The binder covered a stretch of helices and loops on MotX, a protein of the sodium-type polar flagellum in Gammaproteobacteria. This surface ran from a patch of aromatic side chains, through an arginine-rich middle, to a cluster of leucines bordered by polar residues.

Target sequence: MKLRTIAASLILVLHASLATAKAAELTDVGEPVPIYSESELIKLIEQNKHLERVKADKCQLVEDIVARATRINLPSYEFLYGDMLSWGVCVDRDIELGLYYIESAAHQGLPAALERMGSYYAHGTFVQQDREKAIPYLREAAKMGDLNARIQLAELLLRDYGSPLDYEDAYRWLYNSVTADKRQHKRITLLREGLEQRMPQNIIARAKRKETYW

The starting design was a 74-residue minibinder with two helices, the second of which supplied most of the interface.

Starting sequence: MTKKELEKWKKETIEELDKILAEAVKGFFAALKAVDKADFSPETRMELHAKLNESMDDLEMDFLEIKVKINRLK

Computed backbone of the complex, before any changes:
């Protein structure tokens, strides 16, 4: 018992010393990373920087992320965890489980998750391609203001997926969209022009009017 | 060209463009599936997906621009 007790104490001291040295290295290059607030995480997701950030944090937050996604079911964390699983970032890749959590976040109305599911069906990423199935996801995200969803919805409508009943809303949402990204600006301009070619002039004029309560 | 002949030409030409684009898009989908089946790092897989999807989106937008211009012909 005395020899095992001394050996156990030496192992604990060595682990504590290594942990202390590792912590000192992290302090030299920065403090340990705190868990993201929900507003900070949503901003990272909107910028498509959330996976890059988890890797830049050296995967320190994986256990906290998993707990918030799986035990609390926070939609922003479900989206993050689902995305990590789908691509194998900081966790072993599991596409089926990844899609489950992204879909769960979409069901709770997270715009980024709705846009992601819509994009996956439109492109056939991780799922069998189905552009008609993409439409309801993209429409909901677009209604909530997601610019990528607005662009993708208009693209699918102009390829004769979905319904012409959506043309006016799709046009209105693009007309009221602003971006500093020159590539997106060109796409929005072209998509509006394409929709105009399919719409009566009075409907185009109605879609351009400022929103009213009626 | 008569107005009726022009509208027929527009319809037939746009149908041909749509067929060409559909085959190209199938090629992009096949490439994306091949990337998913390969044992790449997460970084490589995400980069290949991003580049392939960007190329496919740009091609679709180029075809849309052509169709918009065709529809404006008088």
């Amino acid at each position: 018992m005395k020899l095992r007790t001394i050996a156990a104490s030496l192992i604990l001291v060595l682990h504590a010393s290594l942990a202390t040295a590792k912590a000192a290295e992290l302090t030299d290059v920065g403090e340990p990373v705190p868990i993201y607030s929900e507003s900070e995480l949503i901003k990272l997701i909107e910028q498509n920087k959330h996976l890059e950030r988890v890797k830049a944090d050296k995967c320190q937050l994986v256990e906290d992320i998993v707990a918030r996604a799986t035990r609390i079911n926070l939609p922003s964390y479900e989206f993050l965890y689902g995305d990590m699983l789908s691509w194998g970032v900081c966790v072993d890749r599991d596409i089926e489980l990844g899609l489950y959590y992204i879909e769960s976040a979409a069901h709770q109305g997270l715009p980024a998750a709705l846009e992601r599911m819509g994009s996956y069906y439109a492109h056939g990423t991780f799922v069998q391609q189905d552009r008609e199935k993409a439409i309801p996801y993209l429409r909901e995200a677009a209604k909530m203001g997601d610019l990528n969803a607005r662009i993708q919805l208009a693209e699918l409508l102009l390829r004769d997926y979905g319904s012409p009943l959506d043309y006016e809303d799709a046009y209105r949402w693009l007309y009221n969209s602003v971006t500093a990204d020159k590539r997106q600006h060109k796409r929005i301009t072209l998509l509006r022009e394409g929709l105009e070619q399919r719409m009566p002039q009075n409907i185009i004029a109605r879609a351009k009017r400022k929103e009213t309560y009626w | 060209m008569t107005k009726k002949e022009l509208e027929k030409w527009k319809k037939e030409t746009i149908e041909e463009l749509d067929k060409i684009l559909a085959e190209a898009v199938k090629g992009f989908f096949a490439a994306l599936k091949a990337v998913d089946k390969a044992d790449f790092s997460p970084e490589t897989r995400m980069e290949l997906h991003a580049k392939l999807n960007e190329s496919m989106d740009d091609l679709e937008m180029d075809f849309l621009e052509i169709k918009v211009k065709i529809n404006r012909l008088k």

All structures and binding effects described here were predicted by computation, not measured in a laboratory. Each step made one substitution in the working design, meaning the best binder up to that point, and was compared against it.

## Step 1: V68->I

Binder V68, on helix 2, lay against target L190, E193 and Q197, with a backbone hydrogen bond to Q197. When V68->I was put into the binder, predicted affinity rose. Isoleucine kept the hydrogen bond and rested on target G194 and Q197, its extra carbon perhaps filling the space over the glycine. I68 entered the working design.

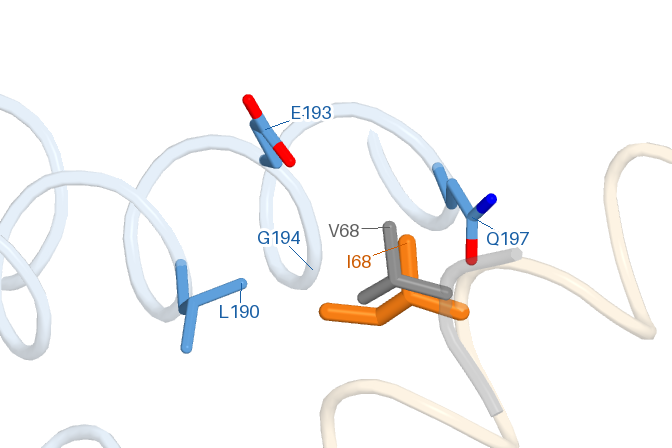
V68->I is shown with the old side chain in gray, the new one in orange, and target L190, E193, G194 and Q197 in blue. Only one of the repeated predictions is pictured each time, with dashes for its possible hydrogen bonds; the text goes by what most predictions agree on, which may be fewer bonds.

## Step 2: H49->Y

Binder H49, on helix 2, rested on target W87. With H49->Y, the binder was predicted to bind about as tightly. Tyrosine touched W87 and also reached target T125, but either ring apparently served this site. H49 was kept.

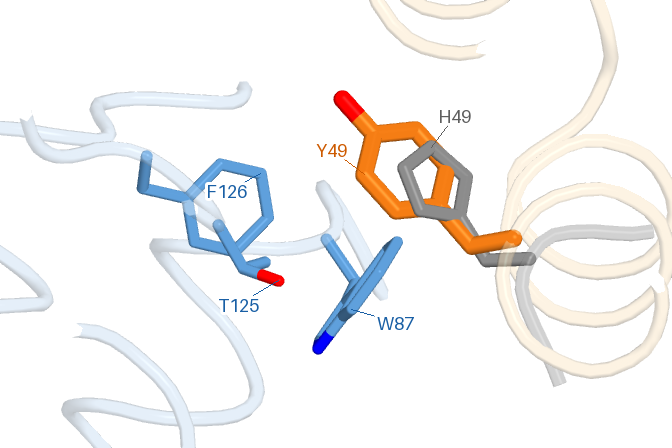
H49->Y is shown beside target W87, T125 and F126.

## Step 3: N53->W

Binder N53, on helix 2, only grazed target H123 and T125. N53->W yielded a binder modelled to grip the target less firmly. Tryptophan lay against H123, but binder E60 lost its salt bridge to target R131, suggesting that the bulky ring shifted the binder's seating. N53 stayed.

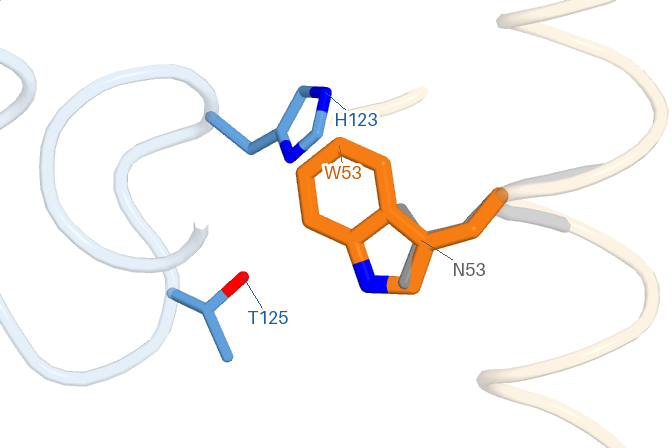
N53->W is shown with target H123 and T125, the old binder laid onto the new pose.

## Step 4: R72->N

Binder R72, near the end of helix 2, formed a salt bridge with target E193. Computed binding of the R72->N variant was on par with that of the working design. Asparagine hydrogen-bonded to target E193 and Q197, which may have offset the lost charge pair. R72 remained.

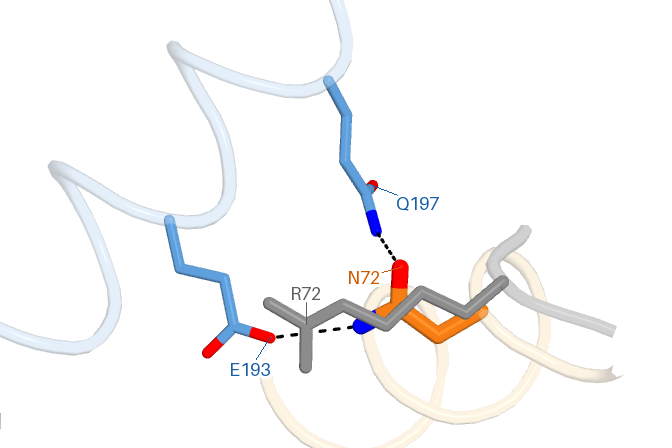
R72->N is shown near target E193 and Q197.

## Step 5: R45->I

Binder R45, early in helix 2, touched target W87 and R93, placing two positive charges close together. Given R45->I, the variant was expected to fall short of the working design in binding. Isoleucine touched both residues and removed the like charge, but a branched, wholly nonpolar side chain may have been a poor neighbor for R93. R45 was retained.

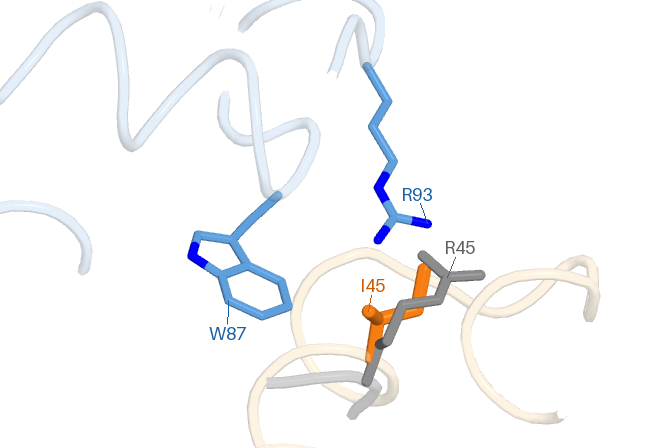
R45->I is shown beside target W87 and R93.

## Step 6: A22->N

Binder A22, on helix 1, had no lasting contact with the target. The A22->N substitution enhanced predicted affinity. Asparagine hydrogen-bonded to target R159, binder L21 also met R159, and binder D57 gained a salt bridge to target R187. The amide probably helped by giving R159 a polar partner, which alanine could not provide. N22 was carried forward alongside I68.

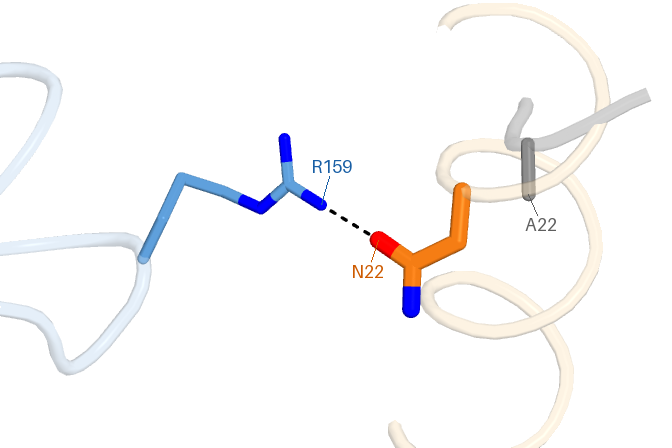
A22->N is shown with target R159.

## Step 7: R72->K

Binder R72 still paired with target E193. When R72->K was introduced, predicted affinity held. Lysine preserved the salt bridge, so the particular shape of arginine seemed unimportant. The working design kept R72.

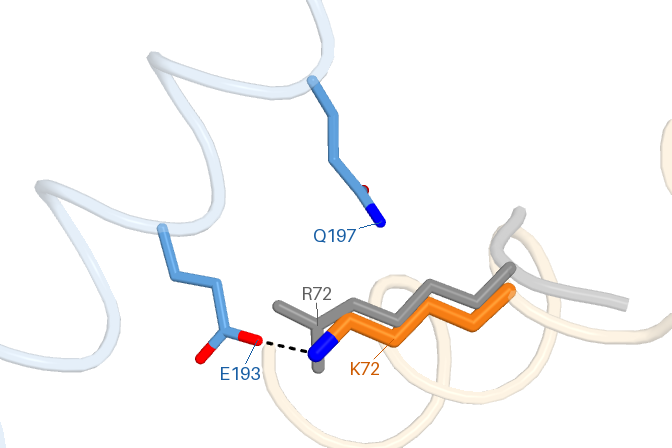
R72->K is shown near target E193 and Q197.

## Step 8: P42->A

Binder P42, at the start of helix 2, sat against target G88 in a loop. With P42->A, the modelled binder appeared to bind just as tightly. Alanine merely brushed target W87, G88 and V89, while binder M46 gained contact with V89, possibly compensating. P42 stayed.

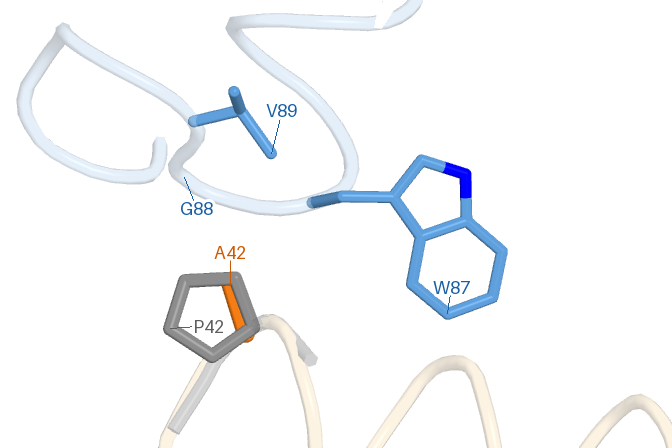
P42->A is shown beside target W87, G88 and V89.

## Step 9: D58->Y

Binder D58, midway along helix 2, formed a salt bridge with target R183. D58->Y gave a binder with a weaker predicted grip. Tyrosine leaned on R183 and hydrogen-bonded to it, but probably could not stand in for a negative charge. Binder N53 and M61 also lost touch with target H123 and E155, respectively. D58 was kept.

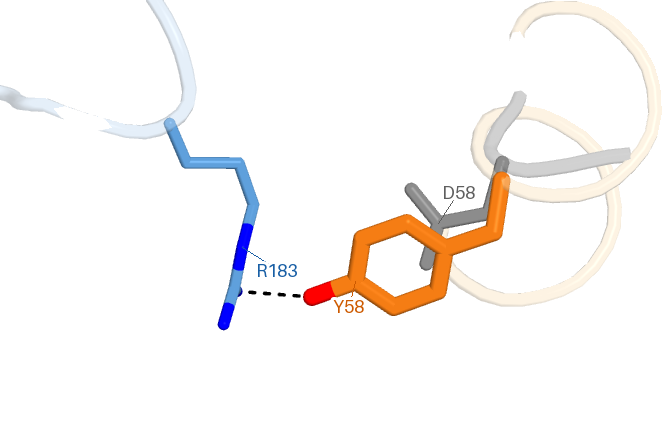
D58->Y is shown with target R183.

## Step 10: D57->Q

Binder D57, on helix 2, made a salt bridge to target R187 but sat near the negative target E155. For the D57->Q variant, computed binding matched that of the working design. Glutamine hydrogen-bonded to both residues, and giving up an attraction together with a repulsion may have been an even trade. D57 remained.

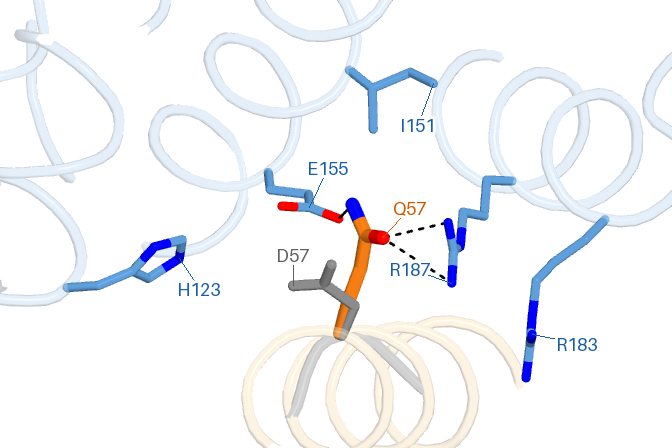
D57->Q is shown among target H123, I151, E155, R183 and R187.

## Step 11: I68->F

Binder I68 now contacted target L190, E193, G194 and Q197. Given I68->F, the variant was expected to bind less well than the working design. Phenylalanine reached target L158 and kept L190 and G194, but lost E193 and Q197. Farther off, the hydrogen bond from binder N22 to target R159 disappeared. The ring was probably too large for the site, and I68 stayed.

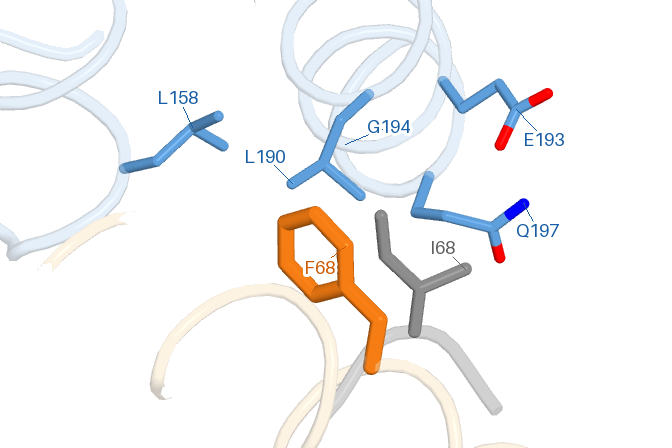
I68->F is shown among target L158, L190, E193, G194 and Q197.

## Step 12: E43->A

Binder E43, early in helix 2, formed a salt bridge with target K55. The E43->A substitution was neutral for predicted affinity. Alanine made no persistent contact, suggesting that this peripheral bridge contributed little, as is common for charge pairs exposed to water. E43 was retained.

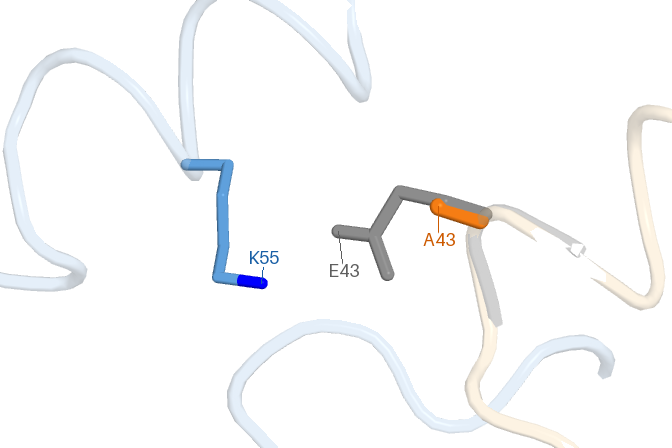
E43->A is shown with target K55.

## Step 13: F29->V

Binder F29, on helix 1, lay against target H123 and Q129. When F29->V was put into the binder, computed affinity rose. Valine kept only the contact with Q129. A smaller side chain may have eased crowding, but the contacts alone did not explain the gain. V29 joined N22 and I68 in the working design.

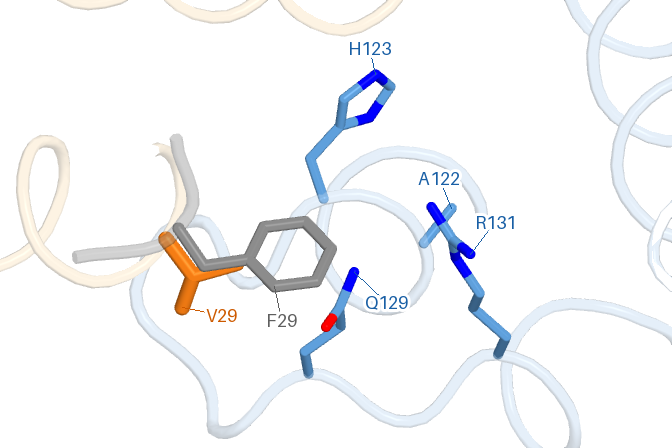
F29->V is shown near target A122, H123, Q129 and R131.

## Step 14: D58->P

Binder D58 still held its salt bridge to target R183. With D58->P, the binder was predicted to bind far less tightly. Proline made no lasting target contact, and binder E54 lost its own salt bridge to R183. Lacking a backbone amide hydrogen, proline probably distorted the helix as well as removing the charge, which would explain a larger loss than with tyrosine. D58 stayed.

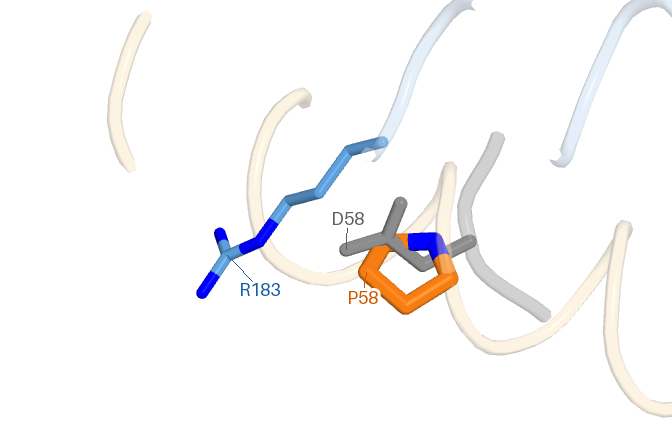
D58->P is shown with target R183.

## Step 15: R45->Q

Binder R45 lay against target W87 and the like-charged R93. R45->Q yielded a binder modelled to grip about as firmly as the working design. Glutamine kept both contacts and hydrogen-bonded to R93, so its polar tip may have supplied what isoleucine lacked. R45 remained.

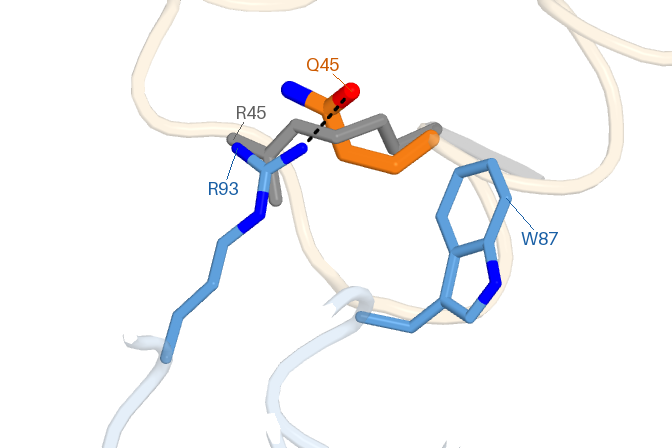
R45->Q is shown beside target W87 and R93.

## Step 16: E65->K

Binder E65, on helix 2, rested on target L190. Predicted binding of the E65->K variant was level with that of the working design. Lysine also rested on L190, suggesting that the carbon stem of the side chain mattered more than its charge. E65 was kept.

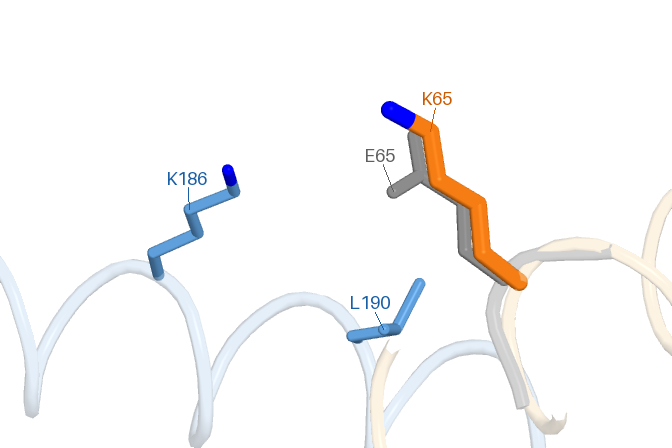
E65->K is shown near target K186 and L190.

## Step 17: R45->Y

Binder R45 again began in contact with target W87 and R93. Given R45->Y, the variant was expected to equal the working design in binding. Tyrosine touched both and hydrogen-bonded to R93. Like arginine and glutamine, it combined reach with a polar end, plausibly what this site preferred. R45 stayed.

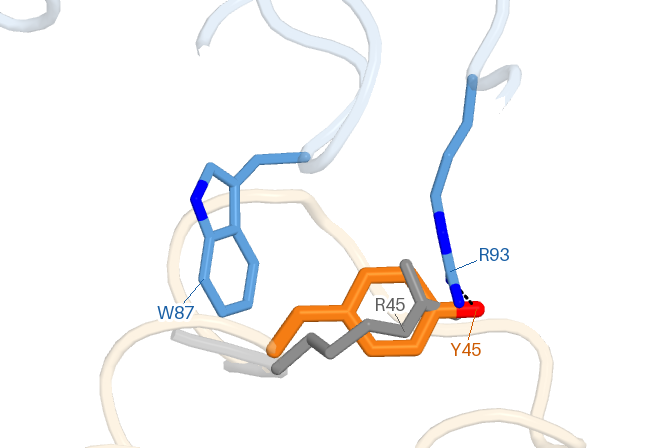
R45->Y is shown beside target W87 and R93.

## The resulting design

The best design overall carried A22->N/F29->V/V68->I and was predicted to bind far better than the starting design, with a confidently modelled interface.

Final sequence: MTKKELEKWKKETIEELDKILNEAVKGFVAALKAVDKADFSPETRMELHAKLNESMDDLEMDFLEIKIKINRLK

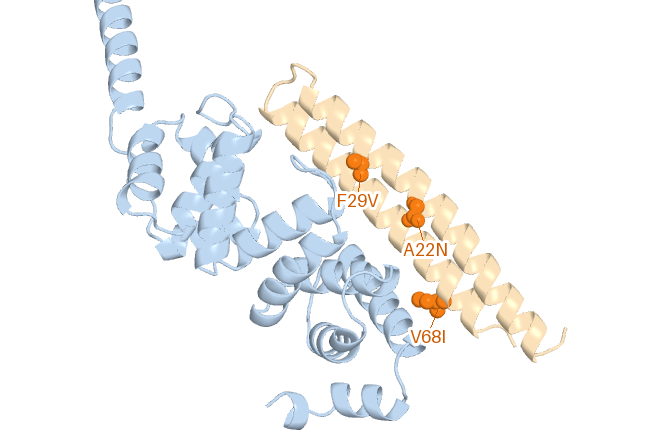
The whole final complex is shown with the target in pale blue, the binder in pale orange, and the side chains of A22->N/F29->V/V68->I as orange spheres.

## What MotX asked of a binder

Across the target's arginine-rich middle, the predictions favored acidic and polar partners. Binder D58 and E54 paired with target R183, and binder E60 with target R131 and R159, although positions 54 and 60 were never varied. Asparagine at binder position 22 gave R159 a hydrogen bond, and position 57 accepted either aspartate or glutamine.

For nonpolar contacts, the predictions favored moderate size: isoleucine over valine or phenylalanine at binder position 68, and valine over phenylalanine at 29. Binder M61 and L64, also never varied, covered the target's leucine cluster. Beside target W87, binder position 45 did best with a polar-tipped side chain, and position 49 took histidine or tyrosine. Binder positions 42, 43, 65 and 72 tolerated the substitutions tried.

The choices predicted to weaken the binder were bulky rings at 29, 53 and 68, isoleucine at 45, and replacement of the acid at 58, above all by a proline in the middle of the helix.